Swapping side chains on a minibinder for a uracil-DNA glycosylase-like protein

An arginine projects from a helix of our target, offering a charged tip for pairing and a long stem for packing. The target is a uracil-DNA glycosylase-like domain-containing protein from Pseudomonadota, and the binder is a 93-residue minibinder. All structures and binding outcomes here come from computation, and none has been measured.

Target sequence: MTLDELSVAIRSCRRCEHKLAEYGVEPRPIFWGAAEYPVVVIGQAPGITEYRENAPFQGAAGKSLRALFESCGLADFDRKVYQTSVAKCFPGRQANSSTDRRPSASEVKNCAPFLVSQLALLKPRLIVILGSLAWESFASIREREEPGYCMAQFQKKIPKTLRVSDLVGRRFQWKDAIVLPMIHPAGSANGARAKHPKLDLMSKRLLQEELEKI

Starting binder: MAELTVLSKGDRTYRVEIEDPDEEFKDDRGNDWLFFEVELYDPSKPKRPARDLEIFVKVTESTTKEEIERLILEKAAKFLERYFRGAKVEIKE

Structure prediction before any mutation:
């Protein structure tokens, strides 16, 4: 399967249709990029702006991610970085909420085979993972490939118990790629960054260092 | 005060002011780091920075202030070389 064929399959996916309908949202998978630059960003899910525009890197979250990479020395972020997420469809919002809904476990499960296939075809040298849901998914996939991984790396059997201090500011490996868990630069994660300012800085330094190697 | 000149068609010069570090921290291997938010100014528009850079400098007890400043300028120059697609950048103090 080629990356283009995978992309068509993802964009045609309606697996979460019934759950999304509860929130008035249509299945509209969002991801972007080409295989020509070896950097992938994995987030939690698209936001409402990405959904409305049917495009990644929109809205405030997209701007903050772009600014992060540019401040760490990467020119041409929009052209170079492949963006995907553990749930590729905008999950909607709770009634009377201005914040996006967290994708359900079943939505992440339905979407996970696409993420595995994307990484297998892209073969990145650097993977940046943003947010707790994406970190949990990374750890679960690695544990499935290498039983005992989570105990060896984190002294924990269940990936969902991973804390920011277990992950952020450290390098991990996925096949030949360096994996950098980071706190999302968007305003919705301001509280997490304020709680862990040194870990946030450590992760930015690692991002800059790994980008310089490419 | 230092200046970084991007050598291209219609050269561009940026002014750089290096101040005290904004943060310091130790990484997971025990190395000490200084963190700087570095602003590059276009001299024709001196009240607004043209760019904001996040610069990390690895230090030891023997690292001098002069060495730190040189590393900051080198990292800023490299950013500009990448931003302007491999243009050569000169540093002038």
């Amino acid at each position: 399967m080629t990356l283009d064929e995978l992309s068509v399959a993802i964009r045609s996916c309606r697996r979460c249709e019934h759950k999304l309908a509860e929130y008035g949202v249509e299945p509209r998978p969002i991801f972007w990029g080409a295989a020509e630059y070896p950097v992938v960003v994995i987030g939690q899910a698209p936001g409402i702006t990405e959904y409305r525009e049917n495009a990644p890197f929109q809205g405030a979250a997209g701007k903050s991610l772009r600014a992060l990479f540019e401040s760490c020395g990467l020119a041409d972020f929009d052209r170079k970085v492949y963006q995907t997420s553990v749930a590729k469809c905008f999950p909607g919002r709770q009634a009377n909420s201005s914040t996006d809904r967290r994708p359900s476990a079943s939505e992440v499960k339905n979407c996970a085979p696409f993420l595995v296939s994307q990484l297998a075809l892209l073969k990145p040298r650097l993977i940046v993972i943003l947010g707790s849901l994406a970190w949990e998914s990374f750890a679960s996939i690695r544990e499935r490939e290498e039983p005992g991984y989570c105990m060896a790396q984190f002294q924990k059997k269940i990936p969902k118990t991973l804390r920011v201090s277990d992950l952020v500011g450290r390098r991990f490996q996925w096949k030949d790629a360096i994996v950098l868990p980071m706190i999302h630069p968007a305003g919705s994660a301001n509280g997490a960054r304020a709680k862990h300012p040194k870990l946030d800085l450590m992760s930015k330094r690692l991002l800059q260092e790994e980008l310089e190697k490419i | 005060m230092a200046e970084l000149t991007v050598l291209s068609k219609g050269d561009r010069t940026y002014r750089v002011e290096i101040e005290d570090p904004d943060e310091e921290f130790k990484d997971d291997r025990g190395n000490d780091w200084l963190f700087f938010e570095v602003e590059l100014y276009d001299p024709s528009k001196p009240k607004r920075p043209a760019r904001d850079l996040e610069i990390f400098v690895k230090v030891t007890e023997s690292t001098t202030k002069e060495e730190i400043e040189r590393l900051i300028l080198e990292k800023a120059a490299k950013f500009l070389e990448r931003y302007f697609r491999g243009a050569k950048v000169e540093i002038k103090e």

That arginine is R205. The binder's strands lie against it and nearby target residues K198, L201 and M202, while a binder helix meets the target loop at G73. Each mutant is compared with the baseline, the best design so far.

1. Q: Binder E24, on the third strand, hydrogen-bonds through its backbone to target K198. What does E24P do? A: The swap is predicted to be neutral, and the baseline stays. Proline only grazes K198, and binder E23 leaves target L201, suggesting that neither original contact is essential.

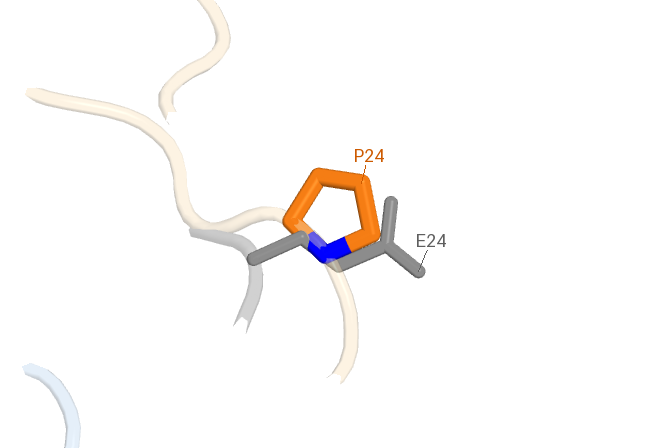
E24P is shown with the old side chain gray and the new one orange; target residues, blue where drawn, are out of range here. Only one of the repeated predictions is pictured each time, with dashes for its possible hydrogen bonds; the text goes by what most predictions agree on, which may be fewer bonds.

2. Q: Binder D27, on the same strand, forms a salt bridge with target R205. How does D27T fare? A: It is predicted to bind far worse. The model cannot place it confidently. Threonine has no charge, so loss of the ion pair is a plausible cause.

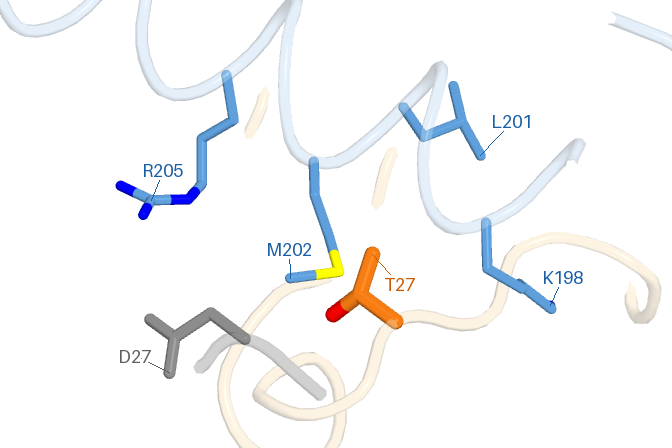
D27T is overlaid on the earlier pose, beside target K198, L201, M202 and R205.

3. Q: What about D27E, which offers target R205 a longer acid in place of the aspartate? A: This mutant is a poorer predicted binder, again without a reliable pose. It suffers less than the threonine mutant, so charge probably helps, but aspartate's shorter reach seems to matter too.

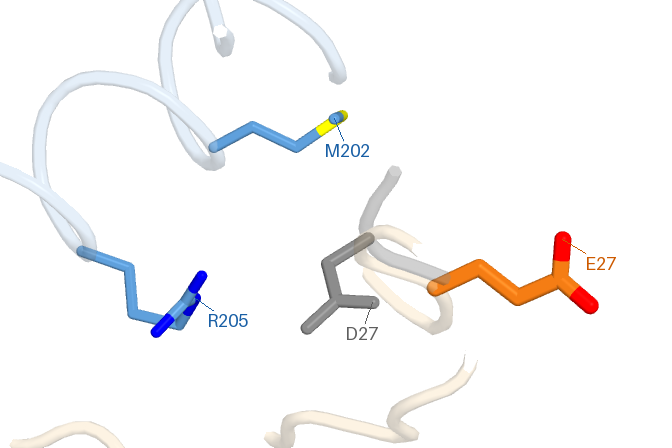
D27E is overlaid on the earlier pose, beside target M202 and R205.

4. Q: Binder F79, in the helix, rests against target G73. What follows from F79L? A: The swap is predicted to be beneficial and enters the baseline. Leucine contacts target C72 and Q208. Binder R82 shifts its hydrogen bond from the backbone of target G73 to that of L211, while binder Y83 gains a backbone hydrogen bond with target G73 and packing against L74. The smaller side chain may let the helix settle differently.

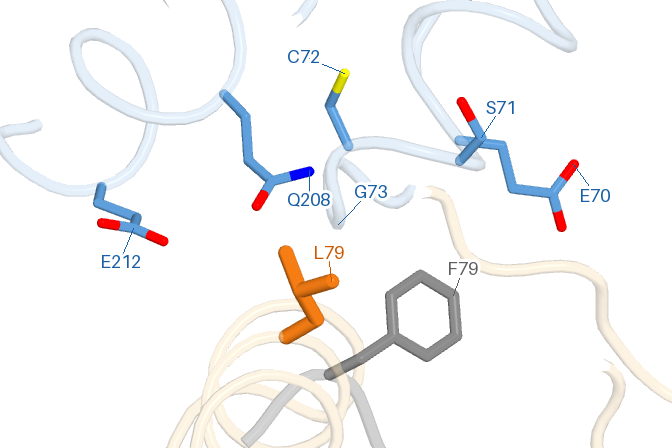
F79L appears among target residues including C72, G73 and Q208.

5. Q: Binder D52, on the fifth strand, only brushes target S71. Does D52N make a difference? A: The mutant is predicted to bind better and becomes the baseline. Asparagine touches S71 just as lightly, so the contacts do not explain the gain.

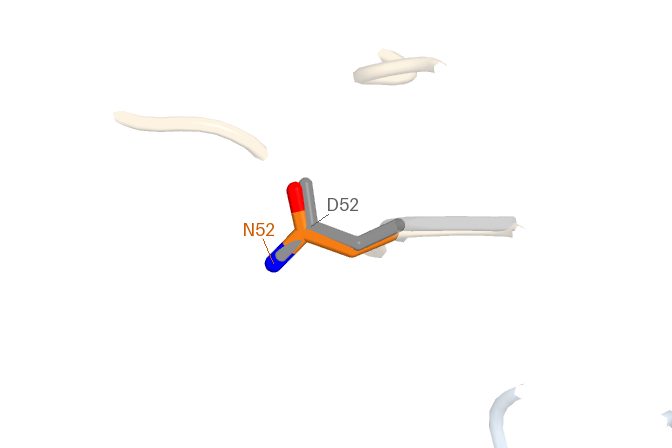
D52N is shown with no target residue near enough to draw.

6. Q: In this baseline, binder D27 merely skims target M202 and R205. What happens with D27G? A: It is far less likely to bind, by the model. Glycine makes no consistent target contact. Removing the charge near R205, loosening the strand, or both could be responsible.

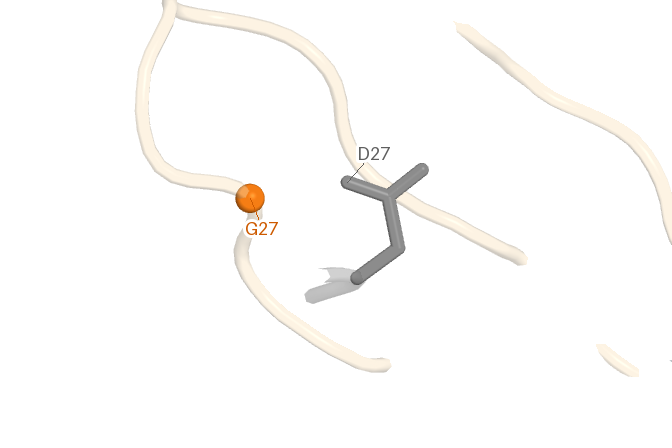
D27G is shown with the old binder laid onto the new pose.

7. Q: Binder W33, on the fourth strand, lies against target R205, and binder L79 against target C72 and Q208. How does W33Q/L79N compare? A: The pair is predicted to be strongly deleterious, and no trustworthy pose emerges. Both swaps replace hydrophobic groups with amides, which probably pack less well, but their effects cannot be separated.

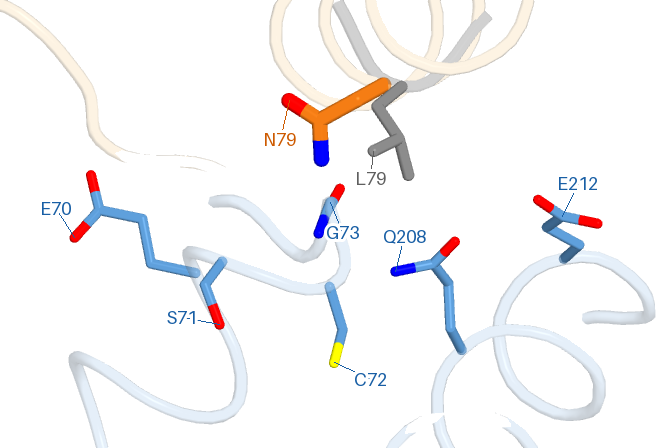
L79N is overlaid on the earlier pose, near target C72, G73 and Q208.

8. Q: Binder F35, also on the fourth strand, covers target L201. What does F35V bring? A: It is predicted to bind worse. Valine still reaches L201, and binder K26 gains a backbone hydrogen bond to target K198, but binder E54 loses its packing on target S71 and its salt bridge with K204. A smaller side chain may support the sheet's fit less well.

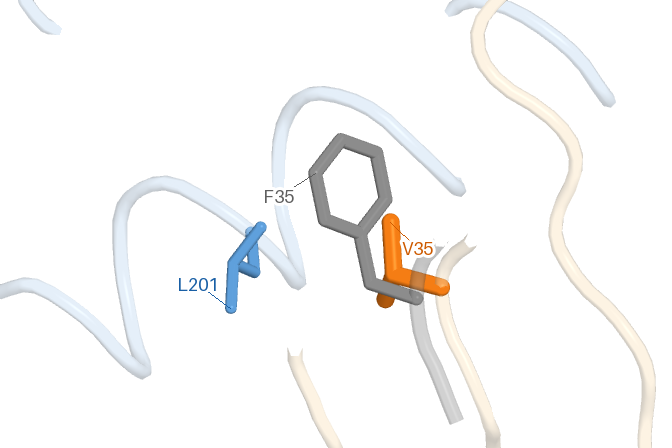
F35V is shown beside target L201.

9. Q: Binder F25 contacts target K198, L201 and M202. Binder E54 packs and pairs backbones with target S71, forms a salt bridge with K204, and has a backbone hydrogen bond to Q208. What comes of F25I/E54P? A: This is a better predicted binder, and both swaps carry forward. Isoleucine keeps the ring's partners. Proline retains the S71 packing and Q208 bond but gives up the backbone pairing and salt bridge, while binder Y83 leaves target L74. Isoleucine's preference for strands or proline's rigidity might help, though neither can be credited alone.

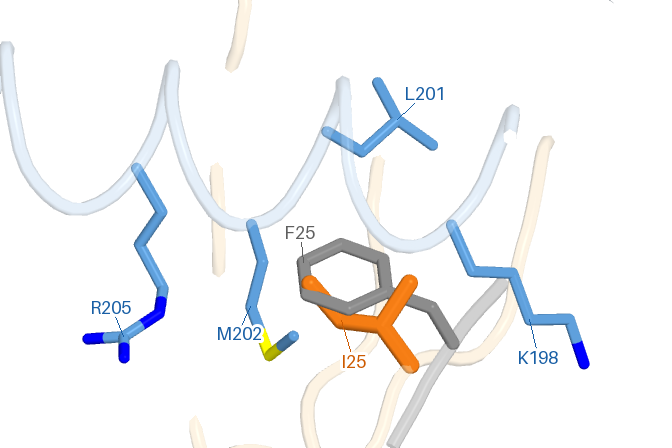
F25I is shown with target K198, L201, M202 and R205.

10. Q: Binder W33 still leans on target R205. What is the effect of W33K? A: The mutant is predicted to bind much worse, and its placement is uncertain. A broad aromatic face suits arginine, whereas lysine removes that face and probably adds charge repulsion.

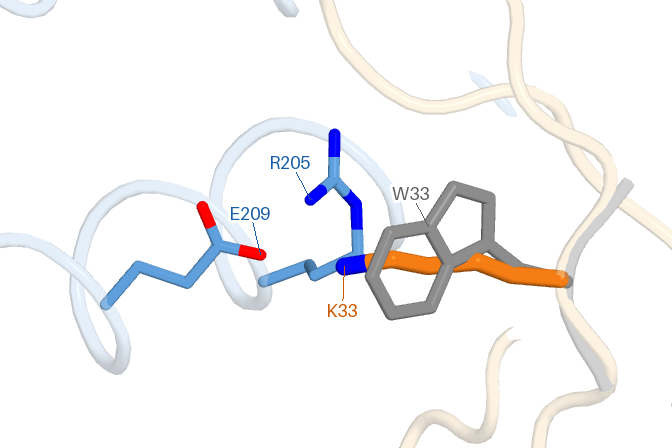
W33K is overlaid on the earlier pose, beside target R205 and E209.

11. Q: Binder I25 sits among target K198, L201 and M202. Where does I25Y lead? A: It is less likely to bind, by the model. Tyrosine keeps those partners and hydrogen-bonds to target R205; binder F56 and Y83 also gain contact with target Q208 and L74, respectively. However, binder E24 loses its backbone bond to K198. The long polar ring may displace the strand, so added contacts need not mean a better fit.

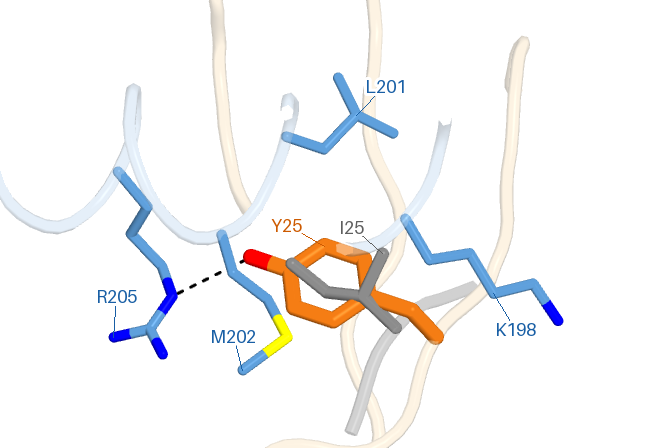
I25Y is shown with target K198, L201, M202 and R205.

12. Q: Binder F35 touches target L201, and binder F56, on the fifth strand, spans target L201, K204 and R205. What about F35L/F56L? A: It is a far poorer predicted binder, with no dependable pose. Leucines may fill this patch less fully than rings do, but this mutant cannot apportion the loss.

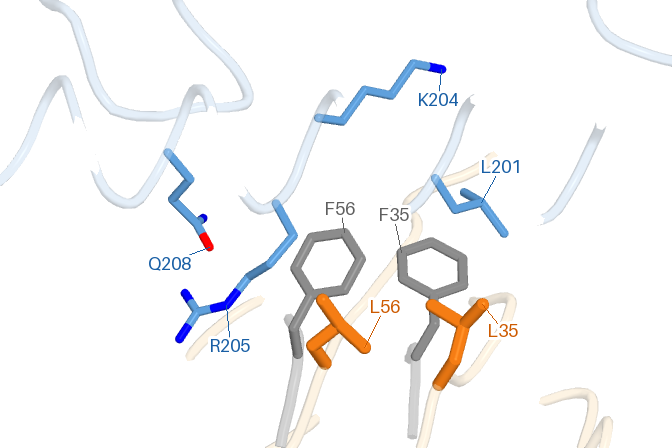
F35L/F56L is shown with target L201, K204, R205 and Q208.

13. Q: Binder Y83, in the helix, contacts target E70, G73 and A75 and shares a backbone hydrogen bond with G73. How does Y83L do? A: It is more likely to bind, by the model, and becomes the baseline. Leucine keeps only the packing against E70 and G73. The contacts do not explain the gain, though leucine's preference for helices could contribute.

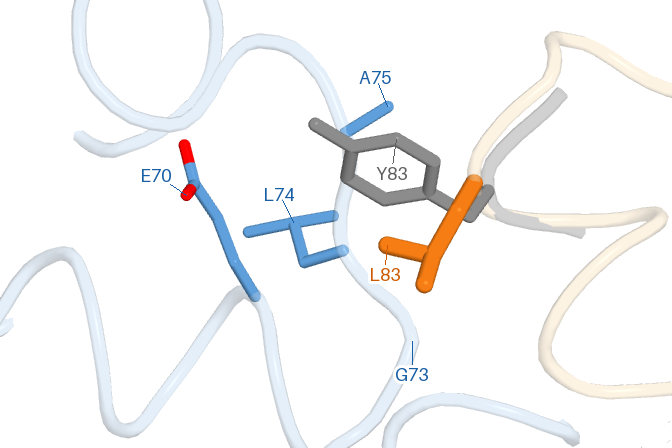
Y83L is shown with target E70, G73, L74 and A75.

14. Q: Binder F35 remains against target L201. What does F35L do alone? A: The swap is predicted to be strongly deleterious. Leucine still meets L201, but binder D27 loses the salt bridge to target R205 that it makes in this baseline. As with valine, a contact elsewhere breaks, suggesting that the ring helps position the sheet.

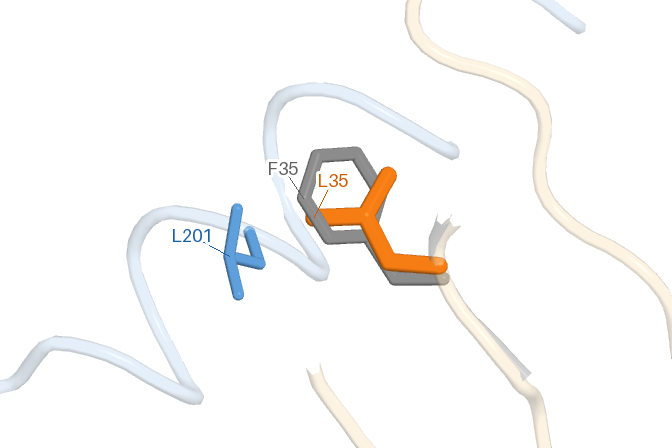
F35L is shown beside target L201.

15. Q: Binder R82 hydrogen-bonds to the backbones of target C72, G73 and L211 and rests on G73 and L211. Binder L83 touches target E70 and G73. What follows from R82Q/L83F? A: The mutant is predicted to bind far worse. Glutamine contacts target G73 and E212 without those bonds. Phenylalanine adds target L74, A75 and a backbone bond with G73, while binder R85 approaches the like charge of target R79. Losing arginine's hydrogen bonds is a plausible cause, though neither swap is isolated.

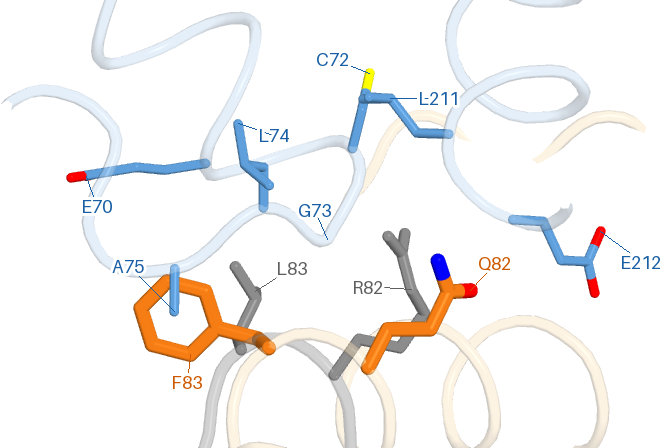
R82Q/L83F appears among target residues including E70, G73, L211 and E212.

16. Q: Binder L79 touches target Q208, and binder R82 bonds to the target backbone at C72, G73 and L211. How does L79Y/R82F fare? A: It is a much poorer predicted binder. Tyrosine scarcely reaches target E70 and S71, while phenylalanine lies on target E70, G73, L74 and A75. Binder D28 gains a salt bridge and hydrogen bond with target R171, but binder R29 also nears that positive charge. Binder D27, P54 and L83 lose their links to target R205, Q208 and E70, respectively. Together, the rings seem to shift the whole binder.

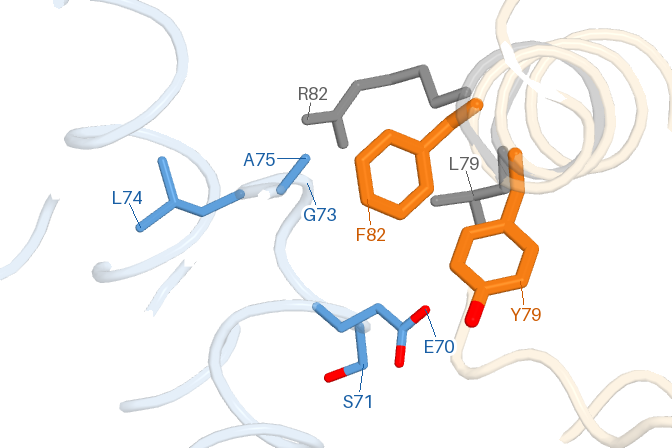
L79Y/R82F is shown near target E70, S71, G73, L74 and A75, with the old binder laid onto the new pose.

The best design is mutant 13, carrying F25I/D52N/E54P/F79L/Y83L. It is predicted to bind far better than the start, with a confidently modelled interface.

Final binder: MAELTVLSKGDRTYRVEIEDPDEEIKDDRGNDWLFFEVELYDPSKPKRPARNLPIFVKVTESTTKEEIERLILEKAAKLLERLFRGAKVEIKE

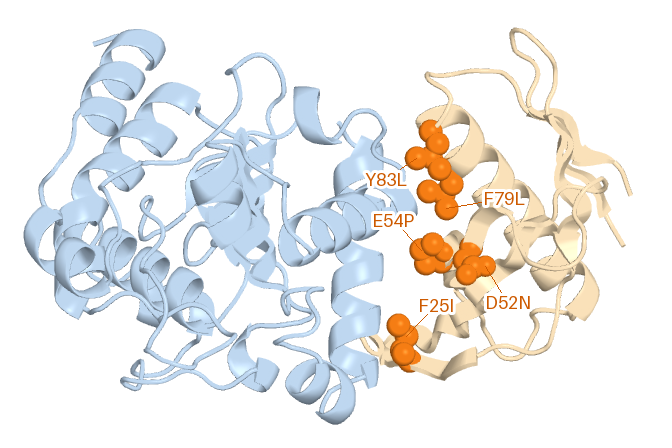
The final complex shows the target in pale blue, the binder in pale orange and the changed side chains as orange spheres.

So what does this target want? Along its helix, the predictions favor a short acid at binder position 27 and tryptophan at 33 to meet R205. Around target L201, they favor isoleucine at binder position 25 and phenylalanines at 35 and 56, although 56 is never changed alone. Binder P54, introduced alongside I25, fits against target S71 and Q208, and binder N52 is preferred for unclear reasons.

Near the target's G73 loop, the predictions favor leucines at binder positions 79 and 83, with arginine at 82 linking that loop to the backbone of target L211. In the binder, they argue against lengthening or neutralizing D27, putting lysine at 33, shrinking F35, using tyrosine at 25 and, on the evidence of paired swaps only, replacing R82.